# Matching a helical minibinder to the surface of ZipA

This site on the bacterial cell division protein ZipA mixes exposed nonpolar side chains with several arginines and an aspartate. A binder has to cover the greasy patches while accommodating charged groups that are costly to take out of water. All structures and binding effects here are computed, and none has been tested by experiment.

Target sequence: MRRWPLQRNDGGMTEKPTLHMFCGKIASGKSTLARDLAVAESAILIAEDDWLKALFADQMATIPDYVRCSAKLRGMMGRHVADLLNGGVSVFLDFPANTVDMRRWMRGILDETGAAHVLHVLELSDAVLLARLKERNTAGEHPFAVTEEQFHRISRHYAPPSPDEGFTIERHDSR

Starting binder: MKLTAEEAWEKFEKLKKHADELIEEKYSDPKLRNDFNVALLKKELDTLMFFTEIALEDDNRDLAEELYDGAEEVVKKLEAL

Folding the sequences together gives this model.
Amino acid sequence: MRRWPLQRNDGGMTEKPTLHMFCGKIASGKSTLARDLAVAESAILIAEDDWLKALFADQMATIPDYVRCSAKLRGMMGRHVADLLNGGVSVFLDFPANTVDMRRWMRGILDETGAAHVLHVLELSDAVLLARLKERNTAGEHPFAVTEEQFHRISRHYAPPSPDEGFTIERHDSR
Amino acid sequence: MKLTAEEAWEKFEKLKKHADELIEEKYSDPKLRNDFNVALLKKELDTLMFFTEIALEDDNRDLAEELYDGAEEVVKKLEAL
């Protein structure tokens, strides 16, 4: 007797909802891309900066405040995203996937839910990114200006994804 | 008596070494390596250590001490796991 597990040949029910993650240095256009893609798919966008501002803007005067507030948000967000994915809702997660640890955290969400995923990577040269920062600072539209020294300090902790991490990557030229 | 710049750096390097060893130990257990709480605690710790180092580089010892104390609190949470 040849018994096989029932195979589903109508691939429409084999795909889980998708978790979209975003990796890119400051000024790479990561948040703009995340918003544009979420609108195009009529999907849920969860942006860290929007949530921190809405919940904690009056409590983030110092770097220690920012670290505490972001830790609190991240501490609950993993469960919330997992619940959305398990409920059949695709999520565009505009939290910085810029370090191995943040991607490991997001891997935990994927492992719990079995969701499909895309890691969107915006790789621009430092020269291009610095030129964009200088243009933004000169325009005076952002009270939080980033100097070249600060850019390099922040960039020291940027870790591009490696193949060993096992993510499905889509690369974007946001020029 | 307040710490000198050299003493503050030695204190930071000692904590960093302890933290690195602790993470290596915890990540040897696949259950902990894939746990949401461990990943977030490690990220929080790395962020505090990063900003502590920046504060020390800028000779802002008051900020460095506050961030260092936060990092010690996260280390205690990791030890409890």
């Amino acid at each position: 007797m040849r018994r096989w597990p029932l195979q589903r040949n109508d691939g429409g029910m084999t795909e889980k909802p998708t978790l979209h993650m975003f990796c890119g240095k400051i000024a790479s256009g990561k948040s703009t891309l995340a918003r544009d893609l979420a609108v195009a798919e009529s999907a849920i966008l969860i942006a860290e900066d929007d949530w921190l501002k809405a919940l904690f803007a009056d409590q983030m005067a110092t770097i220690p405040d920012y670290v505490r507030c972001s830790a609190k948000l991240r501490g609950m967000m993993g469960r919330h995203v997992a619940d959305l994915l398990n409920g059949g809702v695709s999520v565009f997660l505009d939290f910085p996937a810029n370090t191995v640890d943040m991607r490991r955290w997001m891997r935990g969400i994927l492992d719990e839910t079995g969701a499909a995923h895309v890691l969107h990577v915006l790789e621009l040269s430092d020269a291009v990114l610095l030129a964009r920062l200088k243009e933004r600072n000169t325009a005076g539209e952002h009270p939080f200006a980033v100097t070249e020294e600060q850019f390099h300090r922040i960039s020291r902790h940027y870790a591009p994804p490696s193949p060993d991490e096992g993510f499905t990557i889509e690369r974007h030229d946001s020029r | 008596m307040k710490l000198t710049a050299e003493e503050a750096w030695e204190k930071f390097e000692k904590l960093k070494k302890h933290a690195d060893e602790l993470i290596e130990e915890k990540y040897s257990d696949p259950k902990l390596r894939n746990d949401f709480n461990v990943a977030l605690l490690k990220k929080e710790l790395d962020t505090l250590m990063f900003f502590t180092e920046i504060a020390l580089e800028d000779d802002n010892r008051d900020l460095a001490e506050e961030l260092y104390d936060g990092a010690e609190e996260v280390v205690k949470k990791l030890e409890a796991l």

The binder has 81 residues and meets ZipA mainly through its third helix. Each step ranks a variant against the parent, meaning the best design so far. All changes are in the binder, and target residues are labelled as such.

## Step 1

With R to A at position 33, F to Y at position 50 and E to Y at position 57, predicted binding drops sharply. In the parent, F50 lies against target R153, I154 and H157, while binder R33 and E57 only graze the surface. The added hydroxyl at 50 is a suspect, but the variant has no reliable docked structure and the changes cannot be separated.

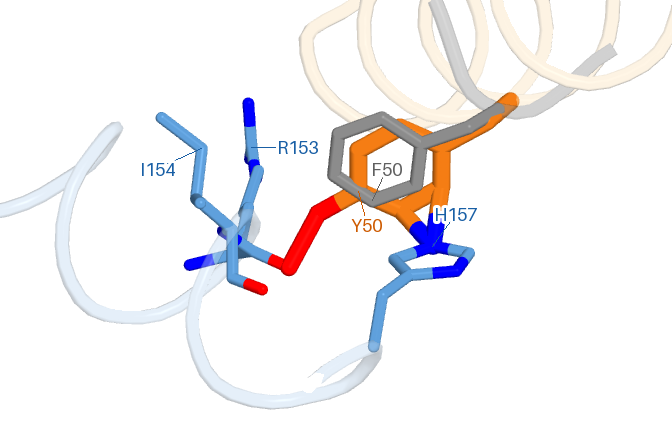
F to Y at position 50 beside target R153, I154 and H157, with the old side chain gray, the new one orange and target residues blue. Each close-up shows one of several predicted models, with close polar atoms joined by dashes; a bond that most other predictions lack is treated as absent in the text.

## Step 2

The variant with F to N at position 51, E to R at position 53 and L to T at position 67 is predicted to bind far less tightly than the parent. F51 and L67 ordinarily cover target I63, P64 and V67, whereas binder E53 hardly reaches ZipA. No convincing complex emerges, plausibly because smaller, polar side chains cover that hydrophobic patch poorly.

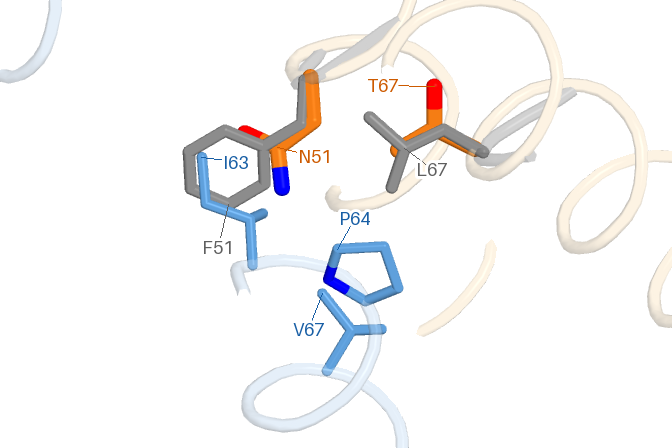
F to N at position 51 and L to T at position 67, overlaid on the parent's pose by target I63, P64 and V67.

## Step 3

For F to P at position 36, the computed verdict is a severely impaired binder. The parent's ring, in helix 3, rests on target W105 and G108, and the variant cannot be placed with confidence. Proline removes both the ring and a backbone NH, which may be more than this particular parent can absorb.

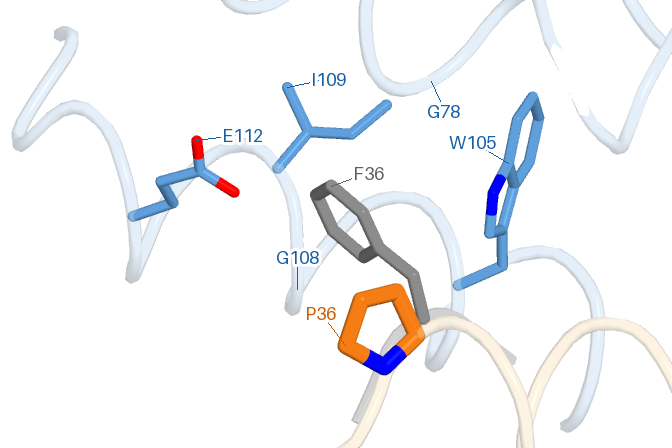
F to P at position 36, overlaid on the parent's pose near target W105 and G108.

## Step 4

With K to M at position 42, F to E at position 50 and F to Q at position 51, modelled affinity falls steeply. The changes remove a salt bridge to target D101 and the rings covering target I154, H157, I63 and V67. Any of these losses could matter, and no dependable pose remains to distinguish them.

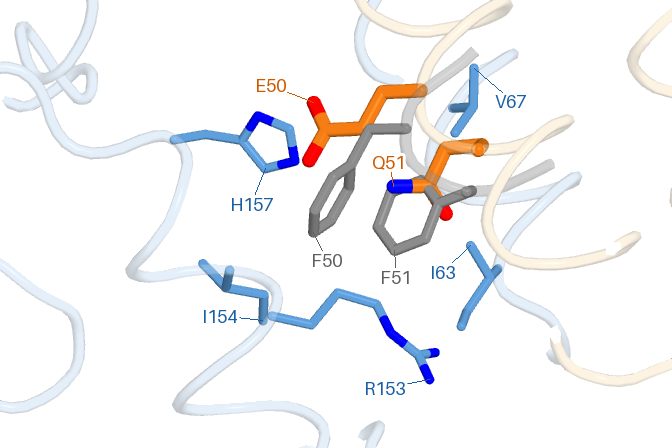
F to E at position 50 and F to Q at position 51, with target I63, V67, R153, I154 and H157.

## Step 5

I'd call D to R at position 58 a predicted loss for binding. D58 forms a salt bridge with target R153, while the new arginine finds no steady partner. The likely cost is replacing a complementary charge with a like one.

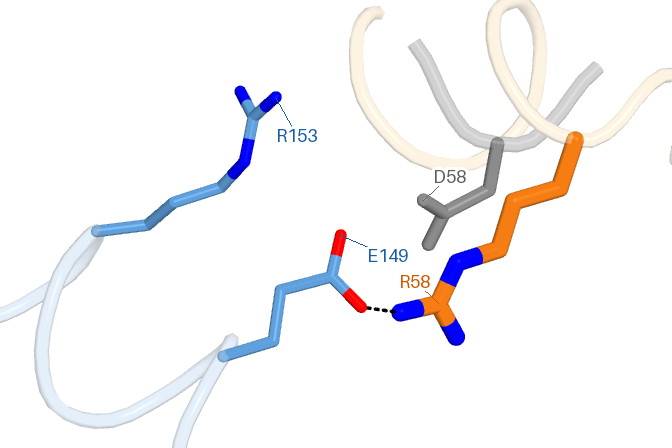
D to R at position 58, with target E149 and R153.

## Step 6

Here the model carries L to S at position 40, which appears to impair binding. Leucine fits against target R74 and W105, whereas serine only brushes target A71 and G75, probably leaving the space underfilled. Elsewhere, binder K43 settles against target R74, and binder F50 loses its packing with target R153.

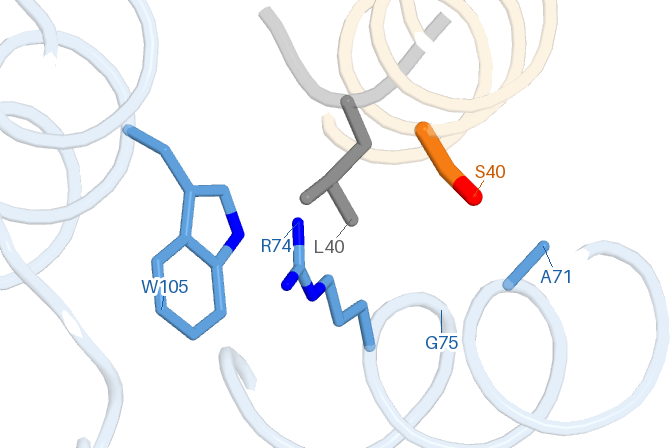
L to S at position 40 among target A71, R74, G75 and W105.

## Step 7

After E to W at position 57, E to V at position 66 and L to F at position 67, expected binding goes far down. The parent's E66 and L67, in helix 4, sit against target P64, and its E57 skims target R153. The larger rings may fit badly, but without a trustworthy pose the cause stays open.

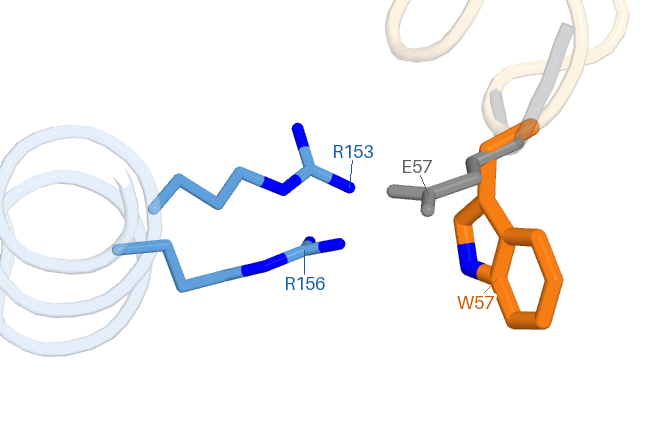
E to W at position 57, overlaid on the parent's pose near target R153 and R156.

## Step 8

Combining L to Y at position 40, E to G at position 44 and I to L at position 54 gives a much weaker predicted complex. The original residues contact target R74 and W105, A71, and R153, respectively. Tyrosine might crowd its site and glycine might loosen helix 3, though the variant's placement is too uncertain to tell.

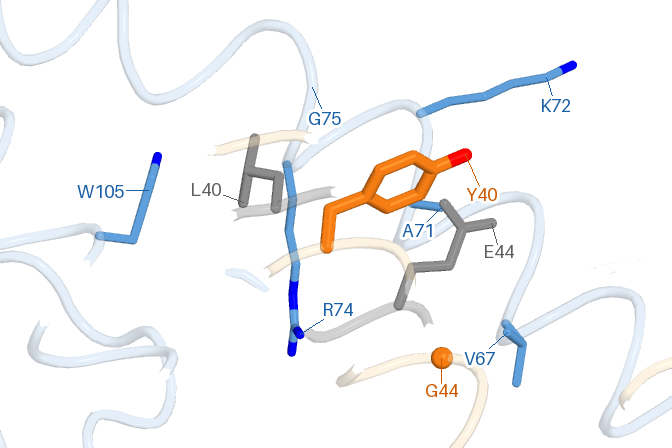
L to Y at position 40 and E to G at position 44, near target A71, R74 and W105.

## Step 9

On M in place of F at position 51, the prediction is a much poorer binder. Phenylalanine covers target I63 and V67, and the methionine variant has no well-defined binding mode. Since methionine is also nonpolar, I infer that the patch needs the breadth and rigidity of a ring.

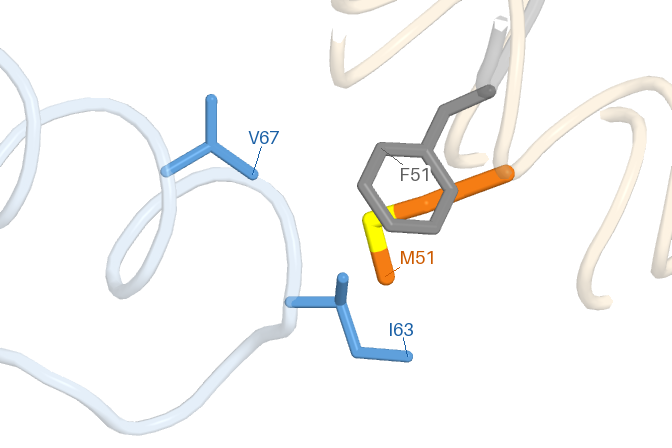
F to M at position 51, with target I63 and V67.

## Step 10

With Y to F at position 27, D to I at position 46 and L to A at position 67, computed affinity plunges. In the parent, Y27 leans on target R104, D46 sits near the like charge of target D101, and L67 touches target P64. Shortening the leucine could cost packing, but there is no credible complex to check. The starting design is still the parent.

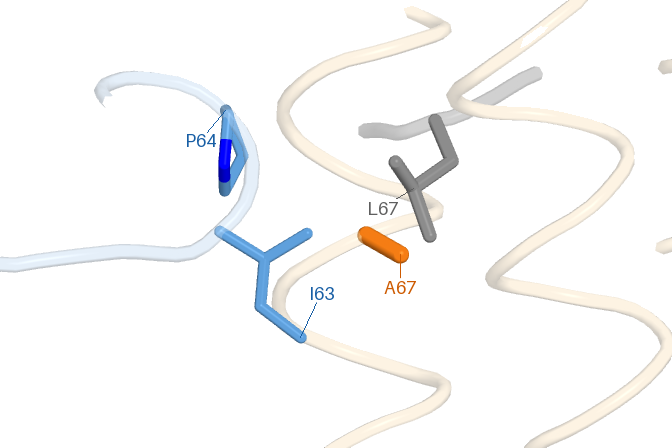
L to A at position 67, with target I63 and P64.

## Step 11

I'd rate K to D at position 43 a large predicted win for binding. Lysine puts a positive charge beside target R74. Aspartate instead forms a salt bridge with that arginine and a hydrogen bond to target T99, while keeping contact with target M102. It also lies against the negative target D101, apparently a price worth paying to turn repulsion into attraction. This variant becomes the parent.

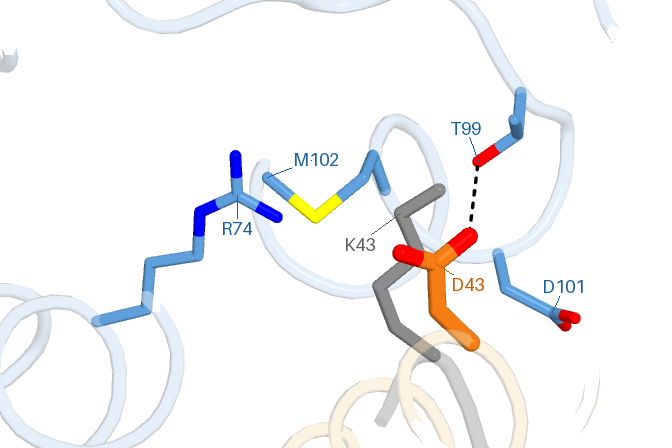
K to D at position 43 among target R74, T99, D101 and M102.

## Step 12

Modelling L to Y at position 48 suggests enhanced binding. Both side chains rest on target V67, so the contacts alone do not explain the gain, although the broader ring may cover the valine better. Y48 is carried forward.

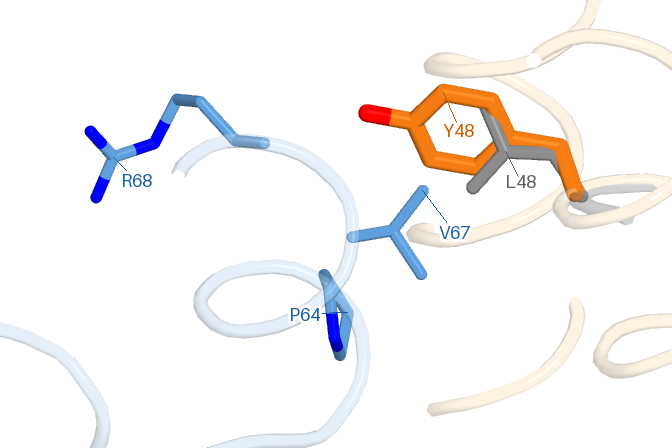
L to Y at position 48, with target P64, V67 and R68.

## Step 13

With F to W at position 36, L to V at position 40 and F to Y at position 50, predicted binding goes down. Tryptophan extends the packing to target G78, R79, A82, I109 and E112, and valine retains target R74 and W105. Tyrosine gains a hydrogen bond to the backbone of target R153 but loses target I154. Poorer fit at 40 or 50 may outweigh the wider footprint, though no change is isolated here.

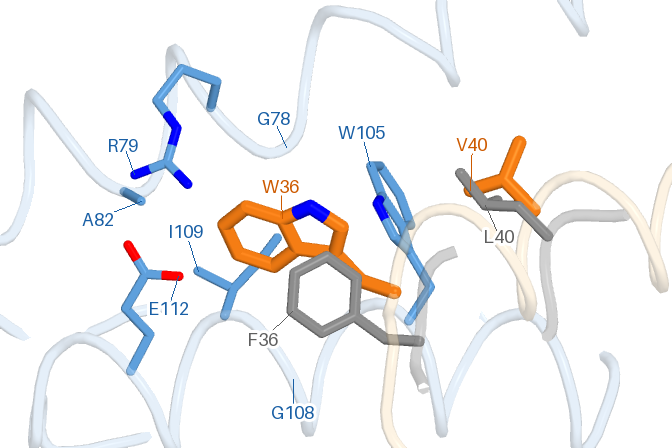
F to W at position 36 and L to V at position 40, with target residues including R79, W105, I109 and E112.

## Step 14

The variant with F to P at position 36, K to V at position 42 and D to K at position 46 is predicted to bind more tightly than the parent. Proline keeps contact with target W105 and G108. Valine still touches target D101, but the salt bridge passes to binder K46, replacing a like-charge pairing. Binder Y27 gains a hydrogen bond to that same aspartate, while binder A39 packs against target R104 and binder R33 moves near that arginine.

The proline that fares badly in step 3 is thus tolerated in this setting, perhaps because better charge pairing now anchors the helix. No single change can take the credit, and all three are carried forward.

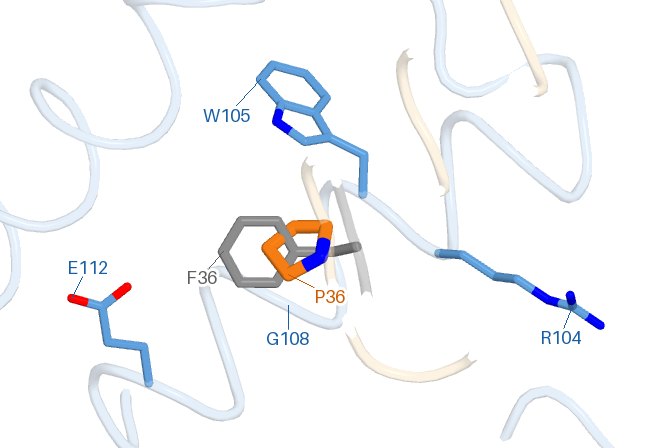
F to P at position 36, with target R104, W105, G108 and E112.

## Step 15

For R to A at position 33, the computed verdict is a roughly equivalent binder. The arginine, in helix 2, lies against target R104 despite their shared charge, while alanine hydrogen-bonds to it through the backbone. Lost packing and relieved repulsion may about cancel. The parent keeps R33.

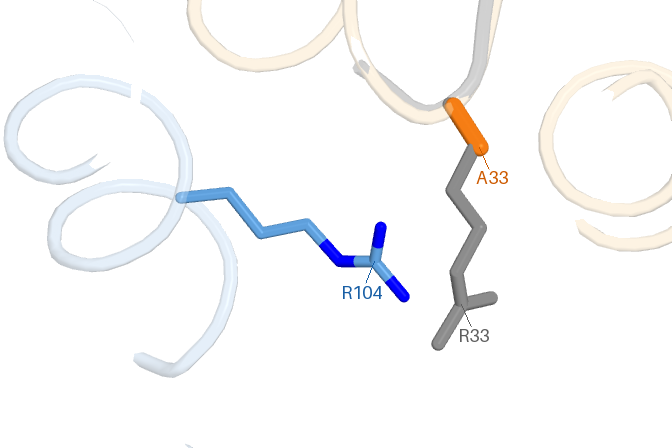
R to A at position 33 beside target R104.

## Step 16

With Y to D at position 27, expected affinity falls a long way. From helix 1, tyrosine hydrogen-bonds to target D101 and leans on target R104, whereas aspartate holds no lasting contact. The binder shifts, and its P36 leaves target W105 and G108. New contacts with target R74 and Y66 evidently do not compensate, which suggests that binder Y27 helps set the orientation.

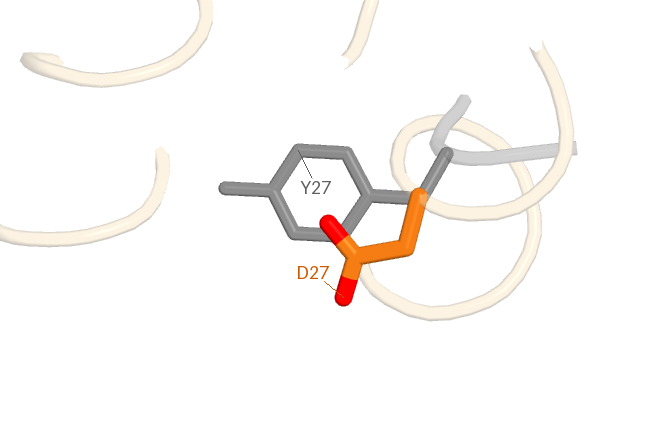
Y to D at position 27, with the parent overlaid on the variant's pose.

## Step 17

I'd call L to V at position 40 a heavy predicted loss for binding. Valine still reaches target W105 but here loses target R74, and binder R33 moves away from target R104. Because valine keeps both partners in step 13, the missing contact may be only part of the reason. A shorter, beta-branched residue probably suits both the site and the helix less well.

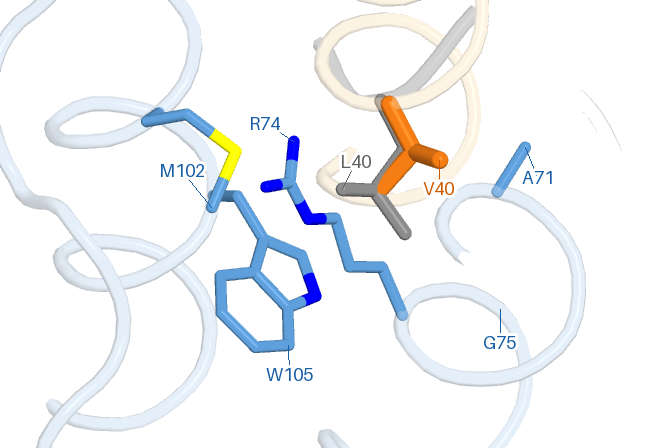
L to V at position 40 among target A71, R74, M102 and W105.

## Step 18

Modelled with F to H at position 50, binding appears essentially unaffected. Histidine keeps contact with target H157 but gives up target R153 and I154, while binder T47 gains a hydrogen bond to target H157. That polar contact may offset the lost packing. The parent keeps F50.

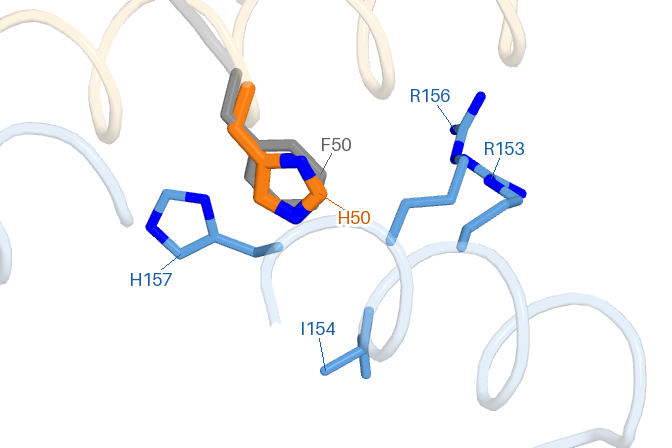
F to H at position 50, with target R153, I154, R156 and H157.

## What ZipA wants from a binder

The best design is the step 14 variant, which has a confidently modelled interface and is predicted to bind far better than the start. It carries P36, V42, D43, K46 and Y48.

Final binder: MKLTAEEAWEKFEKLKKHADELIEEKYSDPKLRNDPNVALLVDELKTYMFFTEIALEDDNRDLAEELYDGAEEVVKKLEAL

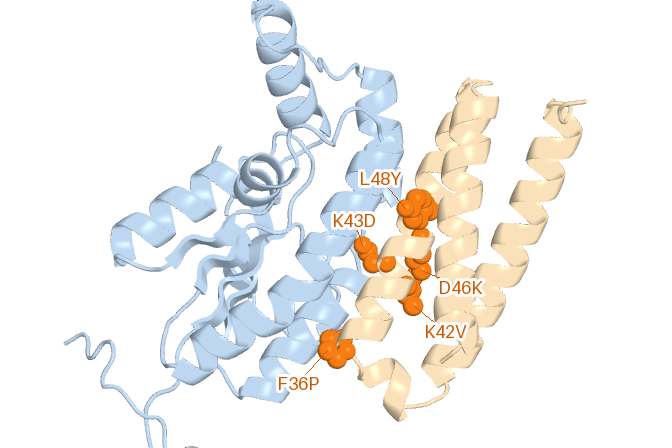
The final complex, with ZipA pale blue, the binder pale orange and side chains that differ from the start as orange spheres.

The predictions favor charges matched to their immediate neighbors. That means an acid at binder position 43 for target R74 and T99, and another at 58 for target R153. In the final model, binder E57 also pairs with target R153 and R156. Target D101 appears suited by lysine at binder position 46, although that evidence comes from a combined change.

They also favor particular shapes in the binder: phenylalanine at 51 over target I63 and V67, tyrosine at 48 on the same valine, leucine at 40 against target R74 and W105, and tyrosine at 27 spanning target D101 and R104. Binder position 50 accepts phenylalanine or histidine, and 33 accepts arginine or alanine. Proline at 36 depends on the surrounding sequence.

The models argue against positive charges facing target R74 or R153, shorter side chains at binder positions 27 and 40, and a flexible substitute for the ring at 51. Touching more of ZipA does not by itself secure better predicted binding.